Substitutions in a minibinder against accessory Sec protein Asp3

Target, accessory Sec system protein Asp3 from Micrococcales (possibly one domain of it): MRRGEIAIVRWGSPNSRASLYGSALTLKATGEIEVVNRLMPSGTTLQEWYSYTDYQSVRGAPSLPLLHHGKTYRIDAVIAATPADSVIFDVRYYDRFNGLLRTEVLYAPSRSFEYPADCHHYTIRLLNAGCDRLEFASFALLEVDEHGQQ

Starting binder, 81 residues: MDFFDVAFDILYKLLKSGVPPEVLLALLAKVSKYIFKSLPPKTREKFVRKDRKLFRKIVKELIKKREKEEEKSSSSSSSDQ

A model of the two together, with the target as the first chain:
């Protein structure tokens, strides 16, 4: 476990909010996921991970950890997309009444975000941005100190 | 002729007028999803190529915005010591 690492997140279970438009999805022996589809519209949610239990889905425990308000975190992803940079991560912040506060798109290389003071729970999404093929192993969530790792 | 070209032109104009790229990304995703579902399979490839170009333009503007904000943060933090 690396310094500041608080979680390692795998693909996980199929997600009802994800739409793969008939994509070929393969689980490799390494535990990696391959998604192949050249005909997905942009902004398609490839996968979404939750920090809370969704009462409309009783299929599992949350895959994302609890975060501390005002702290900065980053995503370190082990992925390969074809073409390069054809997937993006975003974070959705929700209030205690499950109202969407805002969405924040995260970009390589930093993929960092500050957890908002009024946020009750969050999700992370992986979005299609022109992807033909994605290999996904995992991503890590890390807490970033004031000097990015110092 | 294609009605999705009109929708894409509107979104592009909104981007140039200063609408936040995050809002435009959400709008494009909804519009693209709706149009894609209404298209016959044979025309979907043409749509996806155009959709992909606009989406990537919006993402580039988001990257520029984020880089600009990070530069400001770095500058101001040096004065807090």
């Amino acid at each position: 476990m690396r310094r500041g690492e608080i979680a390692i997140v795998r693909w996980g279970s199929p997600n009802s909010r994800a739409s793969l438009y008939g994509s070929a999805l393969t689980l490799k022996a390494t535990g990696e996921i391959e998604v192949v589809n050249r005909l997905m519209p942009s902004g398609t949610t490839l996968q979404e991970w939750y920090s809370y239990t969704d009462y409309q889905s009783v299929r599992g425990a949350p895959s994302l950890p609890l975060l501390h308000h005002g702290k900065t975190y980053r995503i370190d992803a082990v992925i390969a997309a074809t073409p390069a940079d054809s997937v993006i991560f975003d974070v959705r912040y929700y209030d205690r009444f499950n109202g969407l506060l805002r969405t924040e798109v995260l970009y390589a290389p930093s993929r960092s975000f500050e957890y908002p003071a009024d946020c009750h729970h969050y999700t992370i999404r992986l979005l299609n941005a022109g992807c033909d093929r994605l290999e996904f192993a995992s991503f890590a969530l890390l807490e970033v100190d004031e000097h990015g790792q110092q | 002729m294609d009605f999705f070209d009109v929708a894409f032109d509107i979104l592009y104009k909104l981007l140039k007028s200063g609408v936040p790229p995050e809002v435009l990304l959400a709008l494009l995703a909804k519009v693209s999803k709706y149009i894609f579902k209404s298209l016959p399979p044979k025309t979907r490839e043409k749509f996806v190529r155009k959709d992909r170009k606009l989406f990537r333009k919006i993402v580039k503007e988001l990257i520029k915005k984020r880089e600009k904000e990070e530069e400001k943060s770095s500058s101001s933090s040096s004065s807090d010591q």

The target site combines loops bearing Tyr21, Asn37 to Gly43, Asp85, Tyr107 and Gly130 with strand residues such as Ile88, Val105 and Asp132. The binder meets it through helices 2 and 3. All structures and binding outcomes here come from computation, not measurement. Each mutant is compared with the parent sequence, the best design so far.

1. Problem: Assess whether E45A+R56A+L62I damages binding. Solution: It does; predicted binding suffers. In the parent's helix 3, Glu45 rests on target Leu39, Arg56 skims the Asp85 loop, and Leu62 meets Val105 and Tyr107. The mutant has no reliable pose, so the cause is unclear.

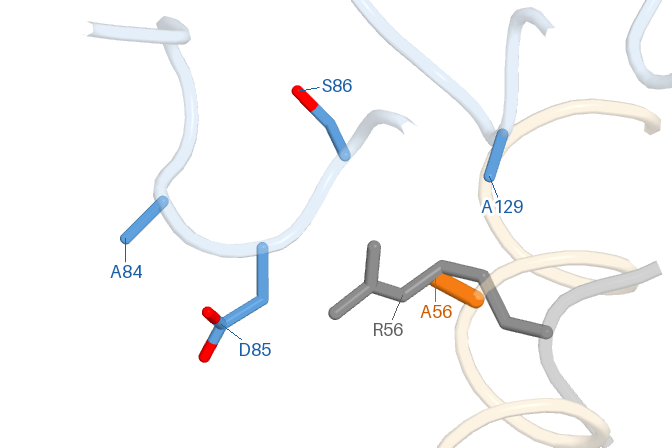
R56A near target Ala84, Asp85, Ser86 and Ala129, with the old side chain gray, the new one orange and the target blue. In every panel, a dashed line is a polar contact in that particular model; the text counts only contacts that most of the models share.

2. Problem: Is L62E+S74G an upgrade or a downgrade? Solution: A predicted upgrade. Binder Glu62 keeps target Tyr107 but gives up Val105, which binder Glu22 now covers. Position 74 makes no lasting contact either way. The contacts do not clearly explain the gain. This mutant becomes the parent sequence.

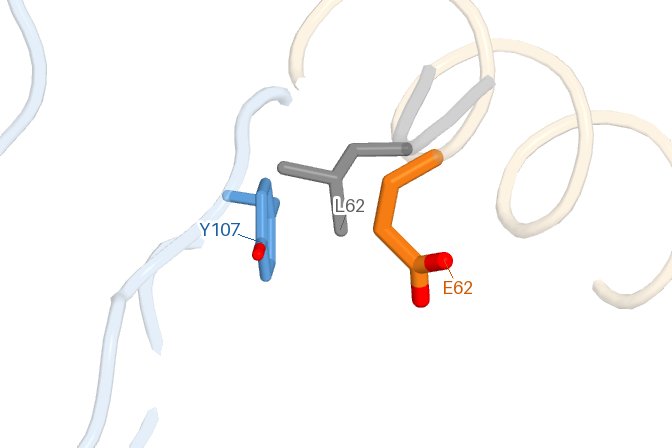
L62E beside target Tyr107, with the old binder overlaid on the new pose.

3. Problem: Rate F36V+V48E+I63W as a modification. Solution: Very harmful, the prediction says, and no dependable pose emerges. In the parent, Phe36 lies against target Tyr21 and Pro41, Val48 against Leu39, and Ile63 against Tyr107. Shrinking the ring, adding charge beside a leucine or adding bulk could each upset this nonpolar packing.

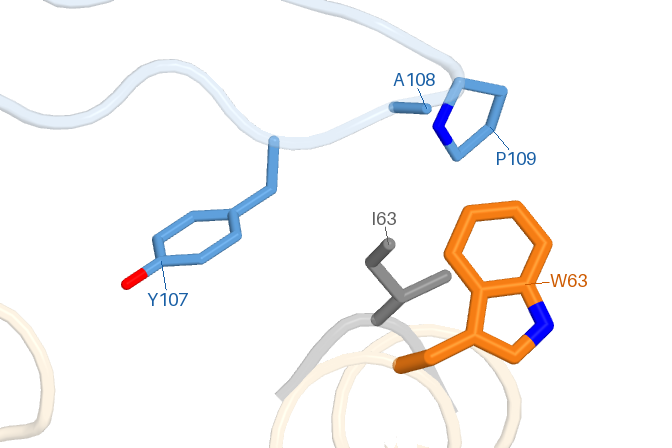
I63W near target Tyr107, Ala108 and Pro109, overlaid on the earlier pose.

4. Problem: Does A29P+D51S+F55R make the binder bind better? Solution: No, predicted binding is far worse, with the pose uncertain. The parent's Ala29 sits on target Gly43, Asp51 hydrogen-bonds to Ser42, and Phe55 covers Ser42, Gly43, Ile88 and Ala129. Proline may distort helix 2, serine may not reach, and arginine brings charge to an uncharged patch.

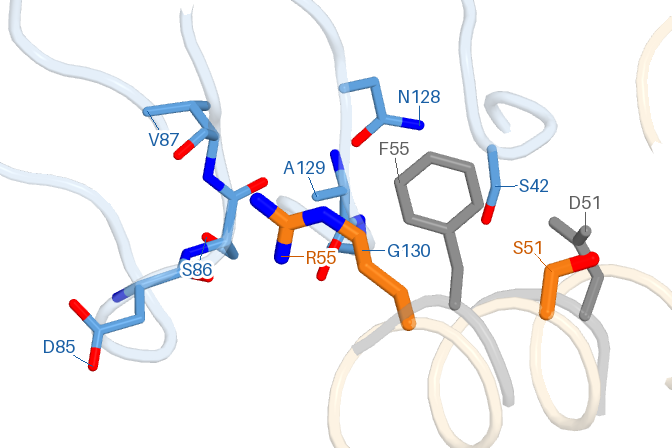
F55R and D51S near target Ser42, Asp85 and Ala129, overlaid on the earlier pose.

5. Problem: Assess whether K33I+V48A+I63Q damages binding. Solution: It does; modelled binding declines. Binder position 33 trades a glancing contact with target Tyr21 for packing on Pro41, while Ala48 and Gln63 keep Leu39 and Tyr107. Binder Arg52 gains a hydrogen bond to the Arg38 backbone. Reduced nonpolar surface at 48 and 63 may outweigh these additions.

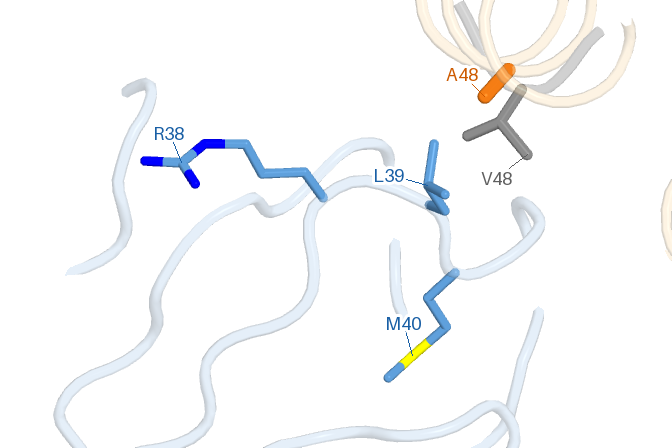
V48A beside target Arg38, Leu39 and Met40.

6. Problem: Is E22L+E45Q an upgrade or a downgrade? Solution: A large predicted downgrade, without a credible pose. The parent's Glu22, in helix 2, touches target Val105, and Glu45 touches Leu39. Both substitutions remove a negative charge, but these nonpolar contacts do not explain the loss.

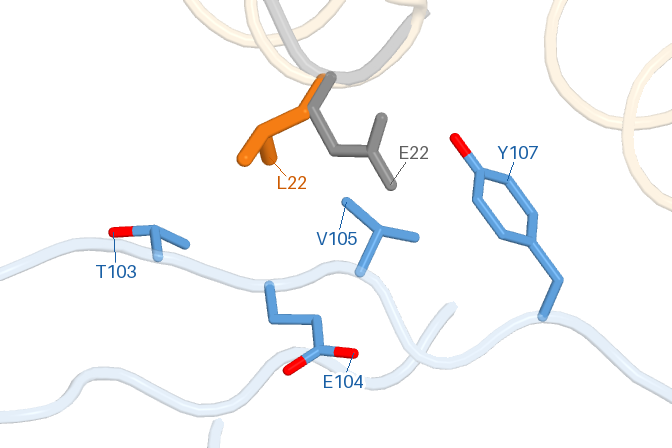
E22L near target Thr103, Glu104, Val105 and Tyr107.

7. Problem: Rate D51W+R66P as a modification. Solution: Very harmful in the model, which cannot place the binder reliably. Tryptophan removes the binder carboxylate that bonds to target Ser42. Proline replaces an arginine lying against target Tyr107 and may kink helix 3.

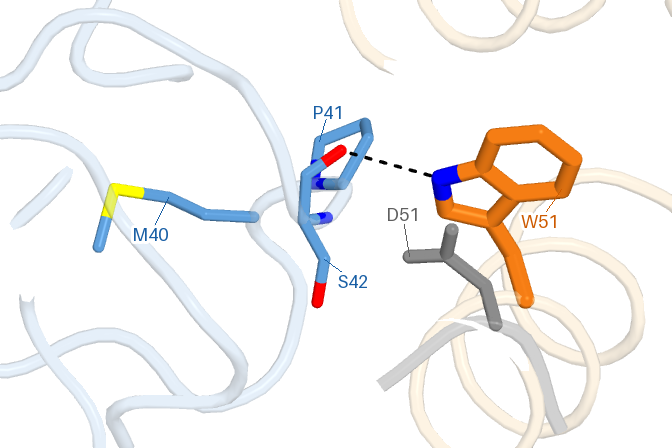
D51W beside target Met40, Pro41 and Ser42.

8. Problem: Does D51Y+V59Y+R66V make the binder bind better? Solution: No, computed binding falls sharply and the pose is unresolved. Large rings replace the binder's Asp51, at target Ser42, and Val59, at Ile88, possibly crowding both spots. Valine at 66 may be too short to reach Tyr107.

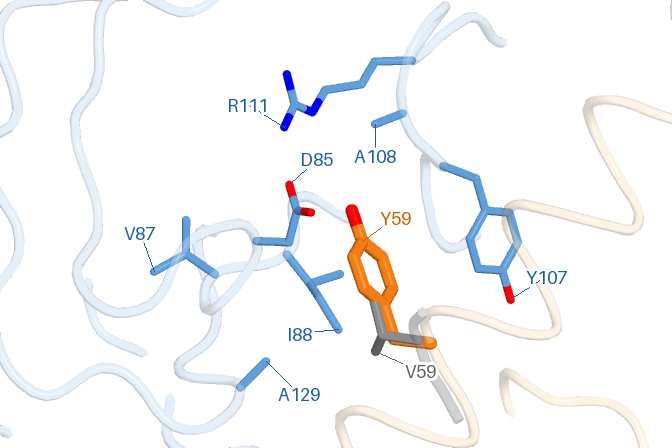
V59Y near target Asp85, Ile88, Tyr107 and Ala129.

9. Problem: Assess whether F36T+E62Y+R66H damages binding. Solution: It does; predicted binding suffers badly, leaving no trustworthy pose. Threonine offers less surface than the parent's Phe36 to target Tyr21 and Pro41. The other substitutions put rings in place of flexible side chains touching Tyr107. Their separate effects are unknown.

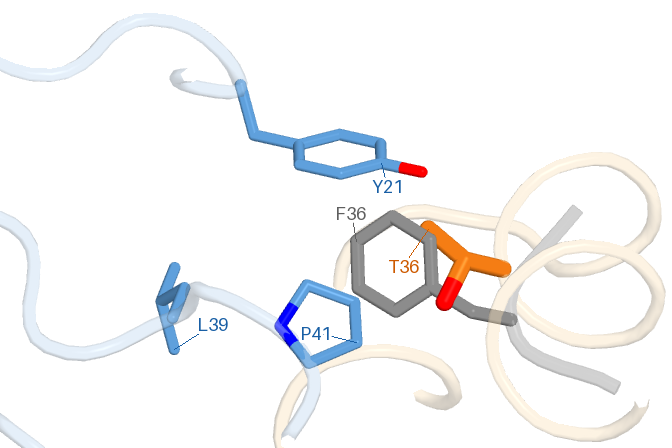
F36T beside target Tyr21, Leu39 and Pro41.

10. Problem: Is E22Q+F36W+E62K an upgrade or a downgrade? Solution: A steep predicted downgrade, with no settled pose. The binder loses a charge beside target Val105, enlarges its ring at Tyr21 and Pro41, and reverses a charge at Tyr107. Position 36 may need phenylalanine's particular shape, though no mutant tests that alone.

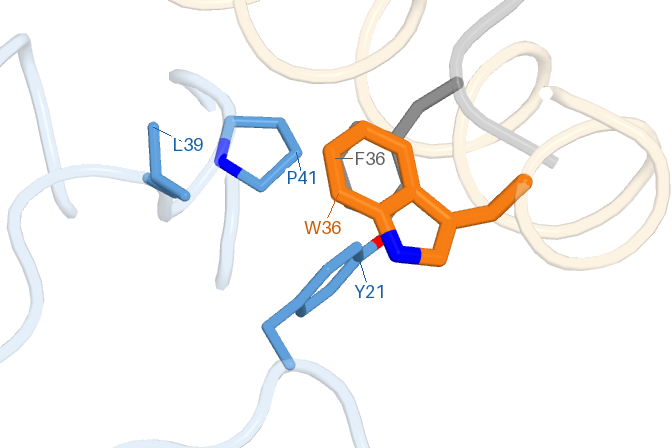
F36W beside target Tyr21, Leu39 and Pro41.

11. Problem: Rate E22V+A29M as a modification. Solution: Strongly harmful by prediction, and the binder's placement is doubtful. Valine replaces the glutamate at target Val105. The parent's Ala29 lies against Gly43, which has no side chain, so the close approach may leave no room for methionine.

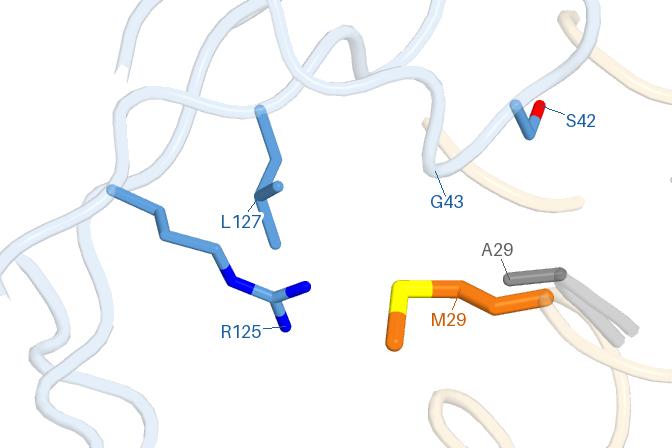
A29M near target Ser42, Gly43, Arg125 and Leu127.

12. Problem: Does L25Y+R66W make the binder bind better? Solution: No, it is expected to bind much worse, and no convincing pose appears. The parent's Leu25 only brushes target Ile88, Val105 and Tyr107, while Arg66 leans on Tyr107. Light contact need not mean spare room, and either ring might push the helices away.

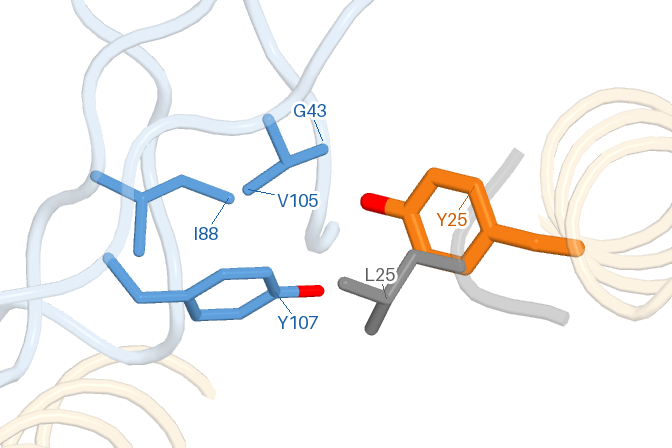
L25Y near target Gly43, Ile88, Val105 and Tyr107, overlaid on the earlier pose.

13. Problem: Assess whether P21A+A26E+F55M damages binding. Solution: It doesn't; predicted binding improves greatly. Binder position 21 still grazes target Tyr107, and 26 has no persistent contact. Met55 keeps Ser42 and Ala129 but releases Gly43 and Ile88. Binder Leu28 now meets Ser42, Asp51 adds a hydrogen bond there, and Arg52 switches its backbone partner from Gly130 to Asn37. Binder Glu45 loses Leu39, and Arg56 loses a bond to Ala84. Flexible methionine may let the helices settle better, but the credit cannot be divided. This becomes the parent sequence.

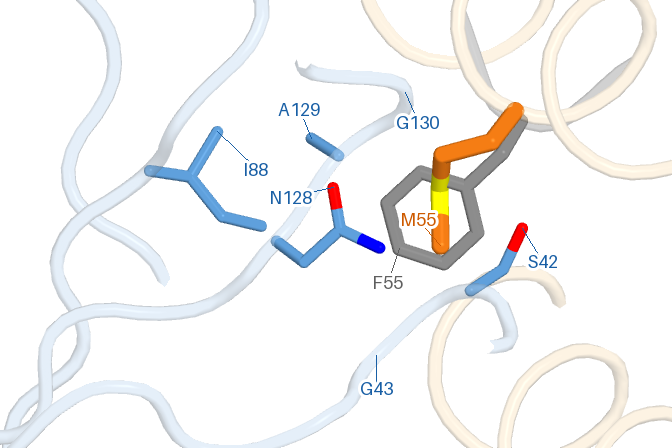
F55M among target Ser42, Gly43, Ile88 and Ala129.

14. Problem: Is E62L+I63R+E71R an upgrade or a downgrade? Solution: A modelled upgrade. Like the isoleucine before it, binder Arg63 lies against target Asp85 and Tyr107, but it adds a salt bridge to Asp85 and a hydrogen bond to the Ala108 backbone, plausibly driving the gain. The restored Leu62 only skims Tyr107, and position 71 makes no regular contact. Binder Glu22 extends to Thr103 and Glu104, Leu25 moves from Val105 to Ile88, and Leu28 leaves Ser42. This becomes the parent sequence.

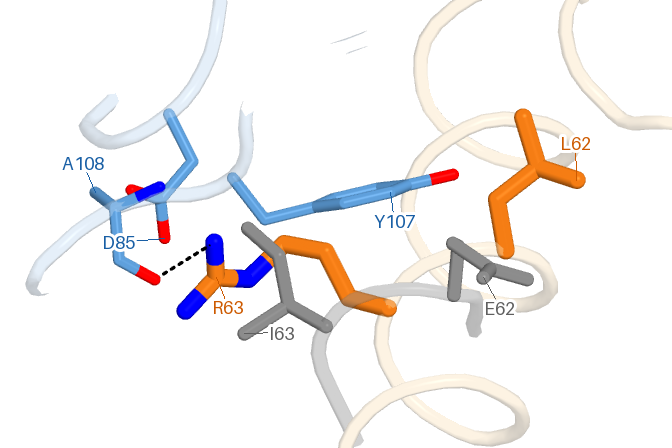
I63R and E62L beside target Asp85, Tyr107 and Ala108.

15. Problem: Rate E22Y+S32W+R66W as a modification. Solution: Very harmful, according to the prediction. Binder Trp32 sits more firmly on target Pro41 than serine does, and Trp66 spreads from Tyr107 to Leu106 and Ala108. However, Tyr22 keeps only Thr103, losing Glu104, Val105 and glutamate's hydrogen bond to the Val105 backbone. Binder Glu26 gains a salt bridge to Arg125, but Leu25 loses Ile88, Phe36 loses Leu39, and Asp51 loses one bond to Ser42. The added bulk may displace better contacts.

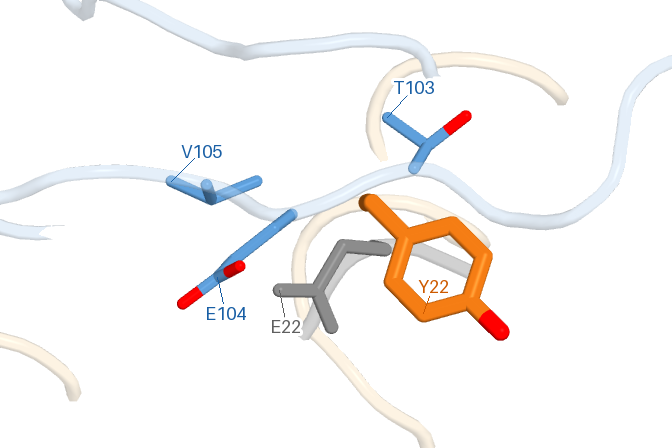
E22Y beside target Thr103, Glu104 and Val105.

16. Problem: Does E22P+V48F+R63V make the binder bind better? Solution: No, predicted binding drops a long way. Binder Phe48 broadens its contact from target Leu39 to the whole Asn37 to Met40 stretch. But Pro22 lacks the hydrogen bond to Val105, and Val63 loses both the Asp85 salt bridge and the Ala108 bond. Extra packing apparently cannot replace these polar links.

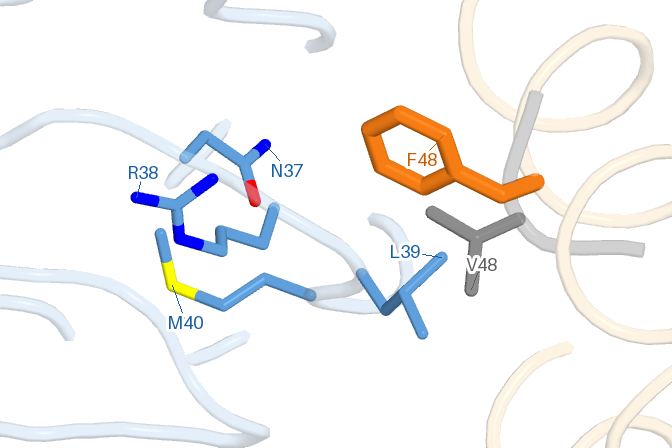
V48F beside target Asn37, Arg38, Leu39 and Met40.

17. Problem: Assess whether K33M+R52K+L62M damages binding. Solution: It does; computed binding weakens. Binder Met33 and Met62 sit more firmly on target Pro41 and Tyr107. Lys52 keeps arginine's links to Arg38, Gly130 and Asp132 but loses Asn37. Binder Phe36 also slips off Tyr21 and Leu39, which may matter more than the new packing.

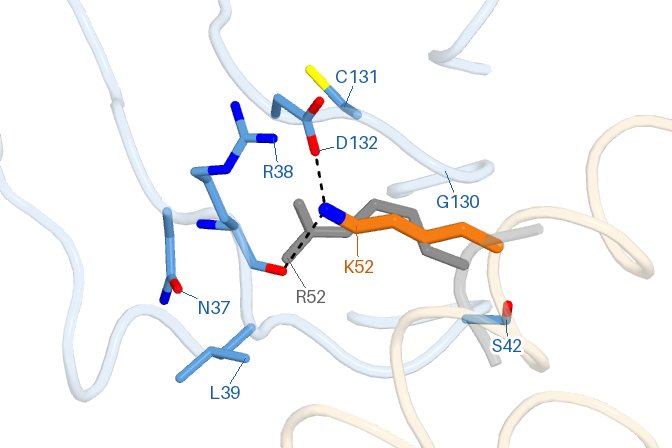
R52K near target Asn37, Arg38, Gly130 and Asp132.

The best design is mutant 14, predicted to bind far better than the start and with a confident interface. It carries P21A+A26E+F55M+I63R+E71R+S74G, with position 62 back to leucine.

Final sequence: MDFFDVAFDILYKLLKSGVPAEVLLELLAKVSKYIFKSLPPKTREKFVRKDRKLMRKIVKELRKKREKEERKSGSSSSSDQ

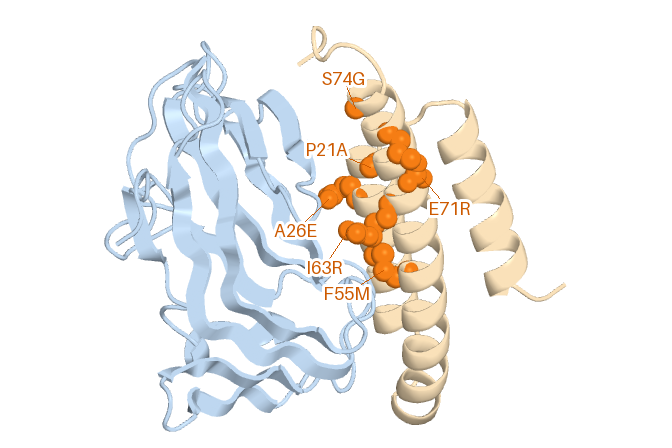
The final complex, with the target pale blue, the binder pale orange and side chains that differ from the start as orange spheres.

What does this target want? Since substitutions always come in groups, single-position preferences are inferences. The predictions favor well-placed polar side chains on the binder: Glu22 at the target's Val105 backbone, Asp51 at Ser42, Arg52 and Arg56 at Asp132, and Arg63 at Asp85 and Ala108. Around these they favor closely fitted packing: Leu25 on Ile88, small Ala29 on Gly43, Phe36 on Tyr21, Leu39 and Pro41, Glu45 and Val48 on Leu39, flexible Met55 on Ser42 and Ala129, and Arg66 along Tyr107.

The predictions argue against prolines in the contacting helices, new large rings at the interface, and replacing binder Glu22, Phe36, Asp51 or Arg66. Added packing brings no predicted benefit here when established hydrogen bonds and salt bridges are lost with it.